# Reshaping an antibody against an SCP2 sterol-binding domain

The surface this antibody Fv covers is a set of strands and their adjoining loops, where hydrophobic side chains lie among charged ones and stretches of backbone are open to hydrogen bonding. It belongs to an SCP2 sterol-binding domain-containing protein from a Candidatus Helarchaeota archaeon.

Target: MDEIKGLVDRIYTDSNLKAEVASWIDKYDGKIIEFQIGESSISVILTKERWKLIEDSYPSPDVTFISSKEVFTDLIKGSLKISQGLKGEKLQVYGNFHDLKEFFEIIKKGR

Starting antibody: VH: QVQLVQSGAEVKKPGSSVKVSCKASGGSFSSRFNAISWVRQAPGQGLEWMGGIRPSDGSANYAQKFQGRVTITADESTSTAYMELSSLRSEDTAVYYCARQDLLIGADVWGQGTTVTVSS VL: DIQMTQSPSSVSTSVGDRVTITCRASQDIRIWVAWYQQKPGKAPKLLIYDAKTLKSGVPSRFSGSGSGTDFTLTISTLQPEDFATYYCQQDLKRTYTFGGGTKVDIK

Computed backbone of the complex, before any changes:
Amino acid sequence: MDEIKGLVDRIYTDSNLKAEVASWIDKYDGKIIEFQIGESSISVILTKERWKLIEDSYPSPDVTFISSKEVFTDLIKGSLKISQGLKGEKLQVYGNFHDLKEFFEIIKKGR
Amino acid sequence: QVQLVQSGAEVKKPGSSVKVSCKASGGSFSSRFNAISWVRQAPGQGLEWMGGIRPSDGSANYAQKFQGRVTITADESTSTAYMELSSLRSEDTAVYYCARQDLLIGADVWGQGTTVTVSS
Amino acid sequence: DIQMTQSPSSVSTSVGDRVTITCRASQDIRIWVAWYQQKPGKAPKLLIYDAKTLKSGVPSRFSGSGSGTDFTLTISTLQPEDFATYYCQQDLKRTYTFGGGTKVDIK
């Protein structure tokens, strides 16, 4: 999903956003974000210095997003707000409140 | 530093099964960023990835070729992974390696290998 | 599963030569490839990950390049200890497939 890759690239190119990711990771090895896009999944691994992609699901992610390709594209472009996606049941999210809060803020700033 | 120590050589008959162990020492596999891969190498042949397991939660996955014949498990309390290959054939004669598959770096630590010979 | 096609299968060469080994993935894997060296009777040793990042302690005569589907391992000035078999491995998908290997032999 090229839109997801583009978003993560922008986050790591912006020194302020990269620092926010590093603060969120704190003392852990990193964070694992799963995107379930229709019938397929990708996993994005975030570390303080870089990111990596796995074209597969990875067990026990910190945050999981479930939606269609169209909805993810609209969310990343900013034409659909995260709150509207959740309220309209177009987007399902899983993860603890802190991880969800941290990542939602980073997405909003990176789009 | 992590070291991987494998169980000793095995001689098996066709149709039987073999179970090879791989014990981690000198470090921790508790990170969910680490898996154990099982890789075999037949005499004079290349490396063949068979499957792997994330010891922290027991999540295993397999190469399509071995699906249904290989079972990979882990005991996180002893830092040991196991690979069991069933319905053995002479073509399964190989050296079997375990390796720590680091999610970010690759297979950075390897066991010494376990020779399995399948003969009648 | 992603297939990794490695070439050549073997090369006869001399100390001091430049050696180039290629690996082609069956699909776009961006940079998610690693390279390994294996000597007879020994386990493989990781040389390069992320297509071009040298693992600590690996001599600078080893280099990696490529992205997408085509990748190259280069040994700029072959040393006696570099006669070995070299393998690529993809790590885009969790079915971490290897290439068929390239044996680098003394001429």

All structures and binding effects here come from computation, and none has been measured. Numbering runs sequentially along each chain instead of following an antibody scheme. Each variant is built on, and compared with, the best design so far, called the incumbent.

## Heavy-chain S31R

Is S31R tolerated without loss of affinity? Yes, and predicted affinity even improves. In CDR-H1, serine only grazes the target's Asp29, whereas the longer, positive arginine forms a salt bridge with it. That pairing probably explains the gain, and this variant becomes the incumbent.

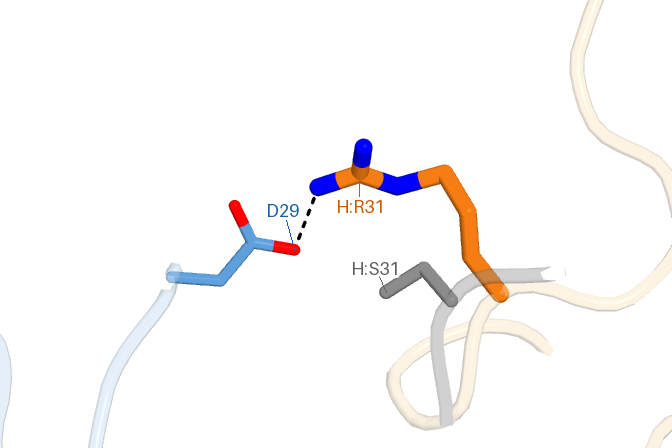
Heavy-chain S31R beside target Asp29, with the old side chain gray, the new one orange and the target blue. Here and below, any dashes link polar atoms that lie close in one sampled model; the text counts only contacts that most of the models share.

## Heavy-chain F33Y/L104S, light-chain W32R

What affinity change should we expect from these replacements? A large predicted decrease. Heavy-chain Phe33 rests against target Asp29, Gly30, Ile32 and Ile45, heavy-chain Leu104 against Ile45, Thr47 and Lys52, and light-chain Trp32 against Trp51 and Lys52. All three become more polar, plausibly weakening hydrophobic contact, but the variant cannot be placed reliably enough to tell.

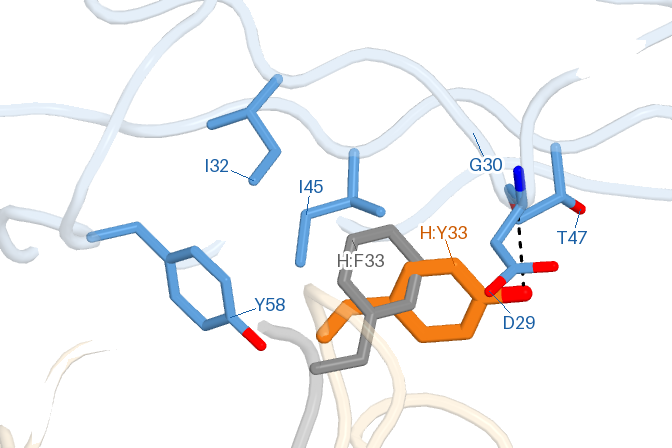
Heavy-chain F33Y with target Asp29, Gly30, Ile32, Ile45, Thr47 and Tyr58.

## Heavy-chain R32G

Does R32G make the antibody stick better? No, modelled binding is far worse. This arginine lies against target Ile32, forms a salt bridge with Asp62, and hydrogen-bonds to the backbone of Ser60 and, through its own backbone, to Tyr58. Glycine maintains none of this, and its flexibility may also loosen CDR-H1.

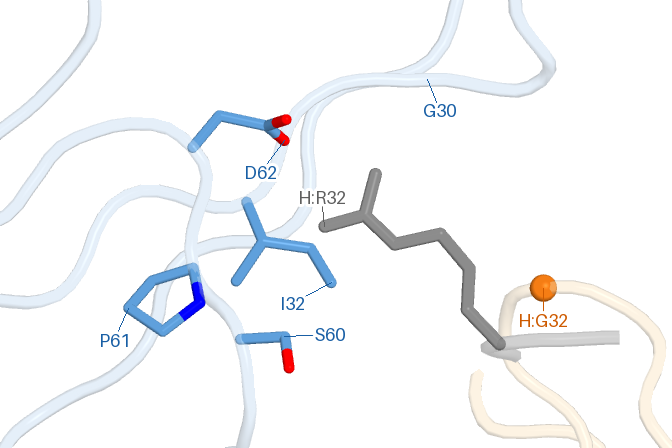
Heavy-chain R32G with target Gly30, Ile32, Ser60, Pro61 and Asp62.

## Light-chain D50E

Would D50E be a step backward? Yes, predicted binding worsens sharply. Glutamate preserves the CDR-L2 salt bridge to target Arg50, but heavy-chain Leu103 and Leu104 lose touch with target Ile54 and Ile45, respectively. The extra methylene may nudge the interface, though other contacts form and the size of the loss remains unexplained.

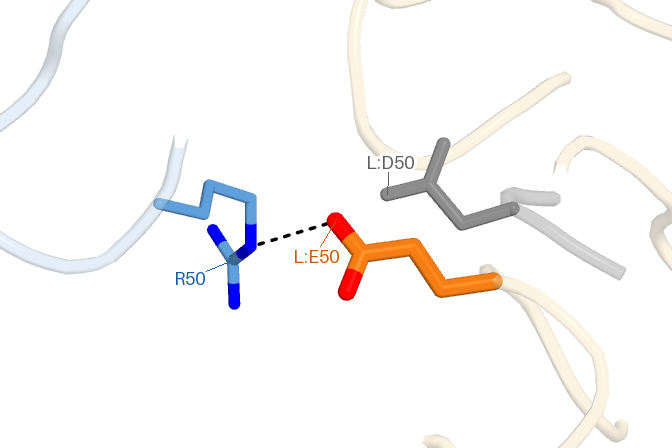
Light-chain D50E beside target Arg50.

## Heavy-chain F33S/L104R, light-chain R30Q

How should we rate this combination? Harmful, the model predicts. Heavy-chain Ser33 retains only target Asp29, and heavy-chain Arg104 gives up Ile45 and Lys52 while reaching Glu49. Light-chain Gln30 trades a salt bridge with target Asp9 and contact with Trp51 for a hydrogen bond to the Leu53 backbone. The whole antibody shifts, and no single replacement can be blamed.

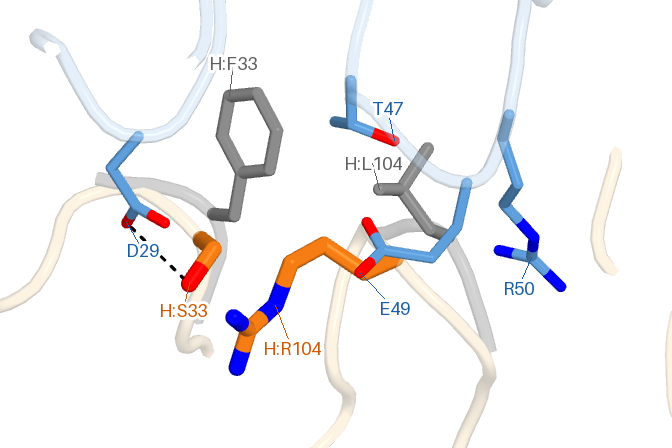
Heavy-chain L104R and F33S with target Asp29, Thr47, Glu49 and Arg50, the old binder superimposed on the new pose.

## Heavy-chain F33Y/L103Y/I105Q

Gain, loss or wash for this trio? A large predicted loss, with no trustworthy binding arrangement. In CDR-H3, Leu103 lies against target Ile45, Ile54 and Tyr58, while Ile105 merely brushes Arg50. Tyrosines at 33 and 103 might crowd the patch around target Ile45, but that remains a guess.

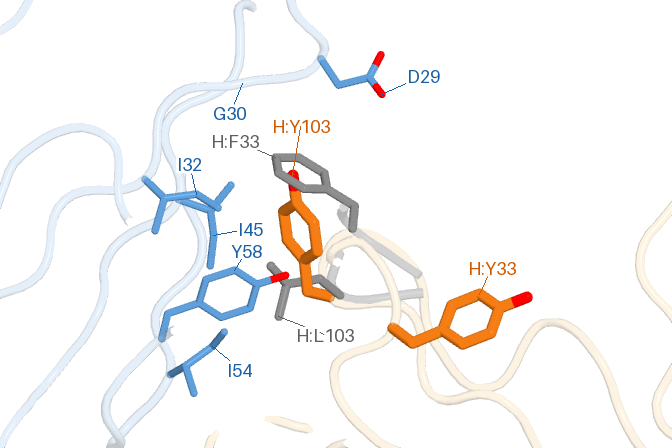
Heavy-chain L103Y and F33Y with target Asp29, Gly30, Ile32, Ile45, Ile54 and Tyr58.

## Heavy-chain L104R

Is L104R tolerated on its own? No, much of the predicted affinity is lost. Arginine keeps the backbone hydrogen bond to target Arg50 and the contact with Thr47, but leaves Ile45 and Lys52. A positive charge probably suits this spot poorly, since target Arg50 and Lys52 are both positive and Ile45 is hydrophobic.

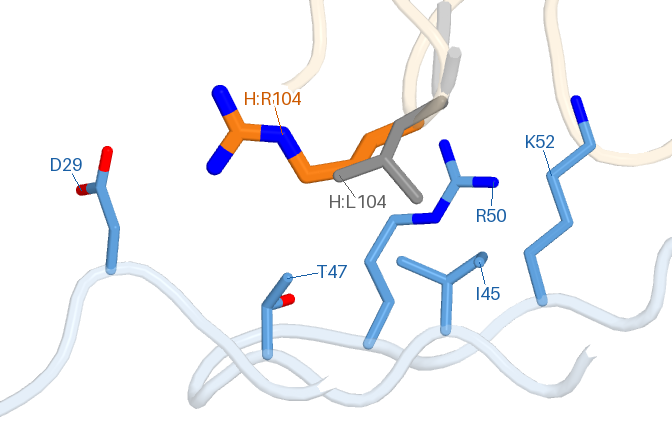
Heavy-chain L104R with target Asp29, Ile45, Thr47, Arg50 and Lys52.

## Heavy-chain R32L

What should R32L do to affinity? The prediction is a steep decrease. Leucine still touches target Ile32 and keeps the backbone bond to Tyr58, yet its side chain cannot bond to Ser60 or Asp62. Filling the space with hydrocarbon is apparently not enough.

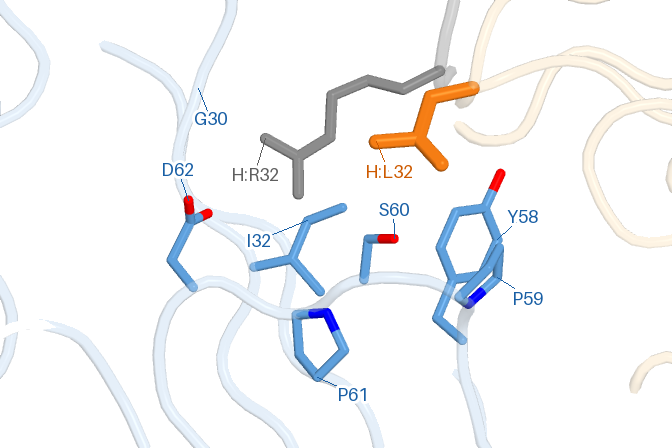
Heavy-chain R32L with target Gly30, Ile32, Tyr58, Pro59, Ser60, Pro61 and Asp62.

## Heavy-chain R54H

Does R54H tighten the antibody's grip? Yes, predicted binding improves. In CDR-H2, histidine stays against target Tyr58 and Pro59, exchanging arginine's hydrogen bond to the Pro59 backbone for one to Tyr58. A compact ring may fit these two cyclic residues better. The variant becomes the incumbent, now carrying S31R/R54H.

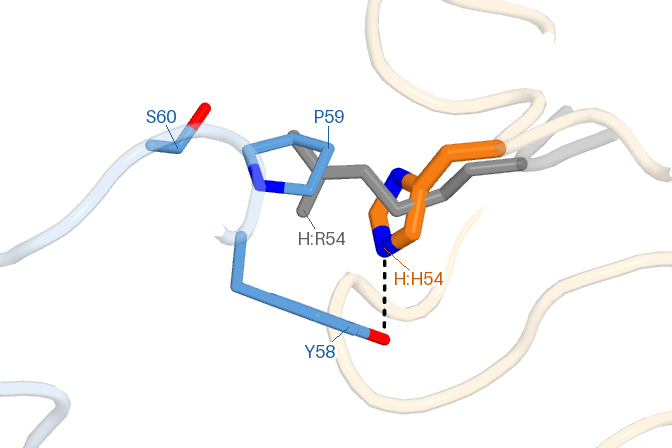
Heavy-chain R54H with target Tyr58, Pro59 and Ser60.

## Heavy-chain L103D, light-chain R30G/W32L

Would this set be a step backward? Yes, a long one in the model. Heavy-chain Asp103 hydrogen-bonds to target Tyr58 but abandons Ile45 and Ile54. Light-chain Gly30 loses target Asp9 and Trp51, and light-chain Leu32 lacks tryptophan's bond to the Leu53 backbone. Any of these losses could contribute.

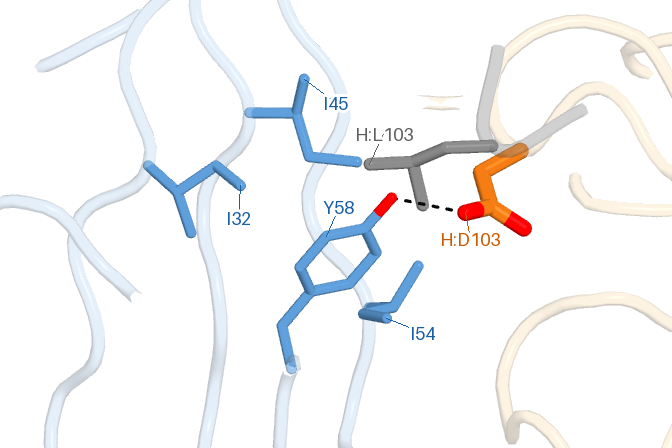
Heavy-chain L103D with target Ile32, Ile45, Ile54 and Tyr58.

## Heavy-chain F33R/D57E, light-chain R94E

How do these replacements rate? Harmful to predicted binding. Heavy-chain Arg33 loses phenylalanine's snug contacts, including target Ile32 and Ile45, while heavy-chain Glu57 touches Pro59 just as aspartate does. Light-chain Glu94 brings a negative charge close to target Asp56 and loses Ser57 and Pro59. Lost packing and repulsion are both plausible causes.

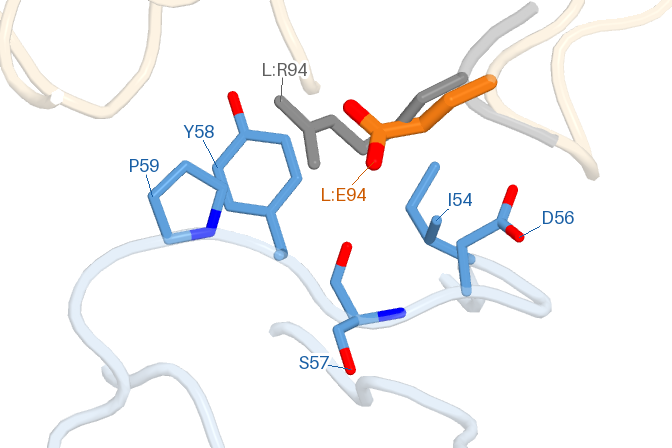
Light-chain R94E with target Ile54, Asp56, Ser57, Tyr58 and Pro59.

## Light-chain R94N

Is R94N a gain, a loss or a wash? A predicted loss. In CDR-L3, asparagine preserves the hydrogen bonds with target Asp56 and Ser57 but no longer reaches Ile54, Tyr58 or Pro59. Arginine's length, and perhaps its charge beside target Asp56, seems to matter.

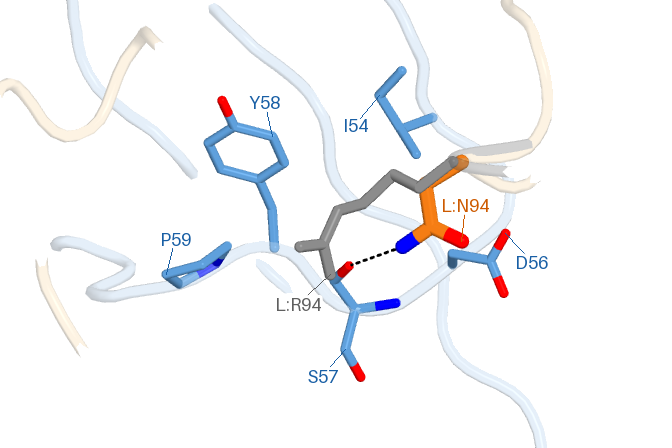
Light-chain R94N with target Ile54, Asp56, Ser57, Tyr58 and Pro59.

## Heavy-chain R32H

Can the antibody tolerate R32H? Yes, with predicted affinity about unchanged, so the incumbent stays. Histidine loses the salt bridge to target Asp62 but touches Ile32 and hydrogen-bonds to the backbone of Pro59 and Ser60. Set beside glycine and leucine, this suggests that bonding to that loop matters more than charge.

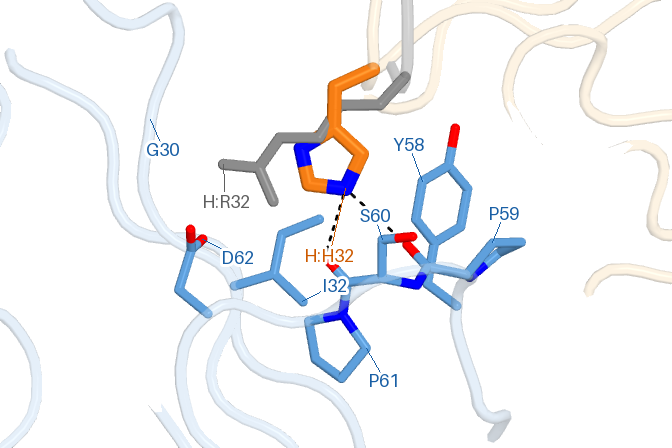
Heavy-chain R32H with target Gly30, Ile32, Tyr58, Pro59, Ser60, Pro61 and Asp62.

## Heavy-chain L104M, light-chain R30Y/D91S

What change in affinity is expected here? An increase, by the model's reckoning. Heavy-chain Met104, flexible and uncharged, keeps leucine's contacts and also lies against target Arg50 and Trp51. Light-chain Tyr30 gives up the Asp9 salt bridge and rests on target Lys5 and Trp51. Light-chain Ser91 hydrogen-bonds to target Lys52 in place of a salt bridge. Broader packing may outweigh the lost charge pairs, but the credit cannot be divided. All three replacements join the incumbent.

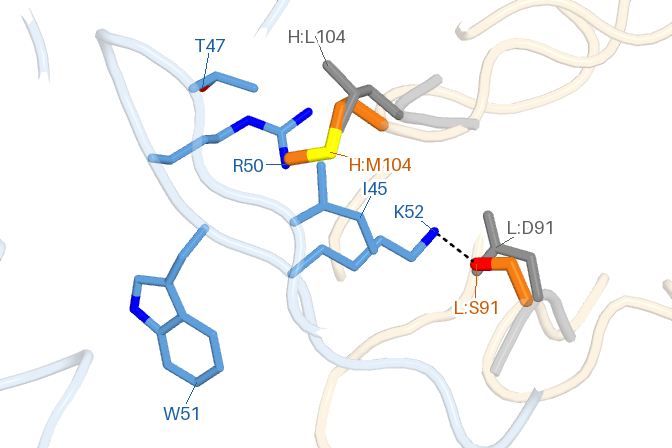
Heavy-chain L104M and light-chain D91S with target Ile45, Thr47, Arg50, Trp51 and Lys52.

## Heavy-chain S59M, light-chain W32F/K93N

Do these replacements help the antibody hold on? No, predicted binding is much worse. Heavy-chain residue 59 only skims target Pro59 either way. Light-chain Phe32, smaller and lacking tryptophan's ring NH, loses target Trp51 and the hydrogen bond to the Leu53 backbone. Light-chain Asn93 loosens lysine's contact with target Glu55. The light-chain changes look likelier causes, though neither is tested alone.

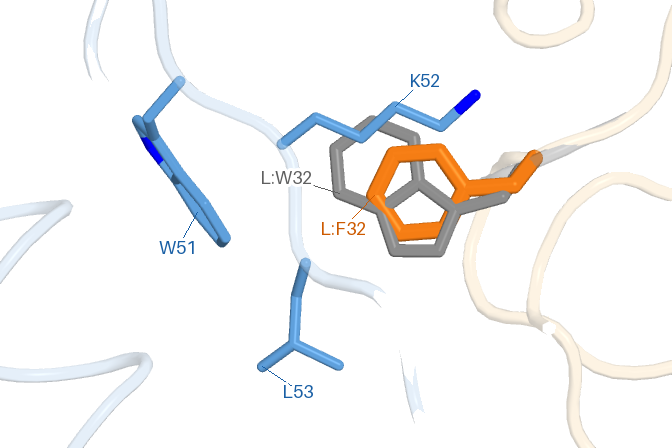
Light-chain W32F with target Trp51, Lys52 and Leu53.

## Light-chain S91R

Would S91R be a step backward? No, the prediction is more like standing still. Arginine lies against target Lys52 and bonds to it through its own backbone, while heavy-chain Leu103 loses its bond to that lysine. The added contact may offset this loss and the closeness of like charges. The incumbent keeps serine.

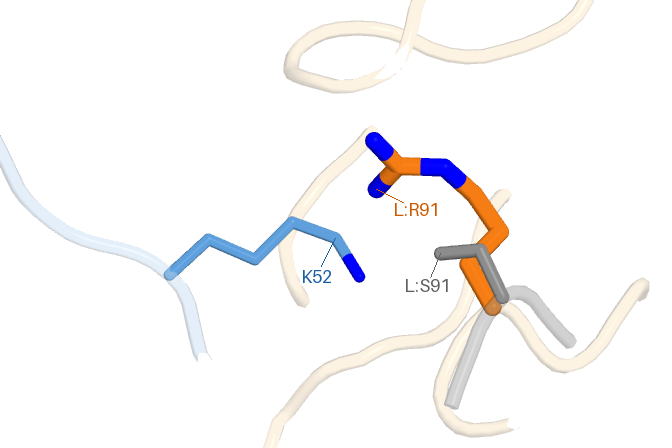
Light-chain S91R beside target Lys52.

## What the target wants from a binder

The best design carries heavy-chain S31R/R54H/L104M and light-chain R30Y/D91S. It is predicted to bind far better than the starting antibody, with a confidently modelled interface.

Final antibody: VH: QVQLVQSGAEVKKPGSSVKVSCKASGGSFSRRFNAISWVRQAPGQGLEWMGGIHPSDGSANYAQKFQGRVTITADESTSTAYMELSSLRSEDTAVYYCARQDLMIGADVWGQGTTVTVSS VL: DIQMTQSPSSVSTSVGDRVTITCRASQDIYIWVAWYQQKPGKAPKLLIYDAKTLKSGVPSRFSGSGSGTDFTLTISTLQPEDFATYYCQQSLKRTYTFGGGTKVDIK

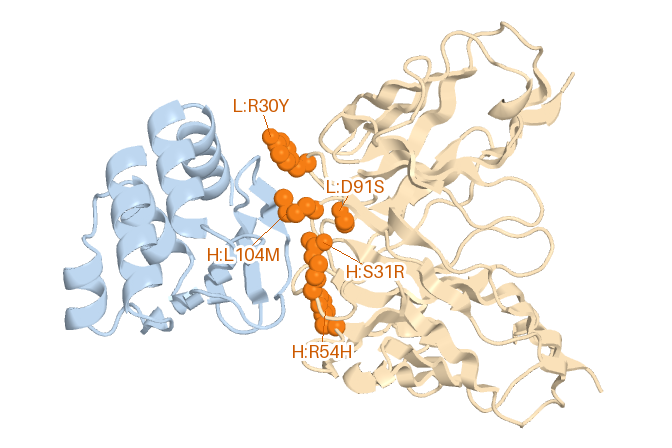
The final complex, with the target pale blue, the binder pale orange and side chains that differ from the start as orange spheres.

In the heavy chain, the predictions favor arginine at 31 for target Asp29, arginine or histidine at 32 to bond to the backbone around target Ser60, and histidine at 54 against target Tyr58 and Pro59. Hydrophobic Phe33, Leu103 and Met104 cover the patch around target Ile45.

In the light chain, they favor short, acidic Asp50 opposite target Arg50 and long Arg94 across target Ile54 to Tyr58. Aromatic Tyr30 and Trp32 meet target Trp51, while position 91 appears permissive. Support for heavy-chain Phe33, Leu103 and Met104 and for both light-chain aromatics comes from combined replacements, so it is less certain.

The predictions argue against glycine or leucine at heavy-chain 32, arginine at heavy-chain 104, lengthening light-chain Asp50, shortening light-chain Arg94, and making the hydrophobic center more polar.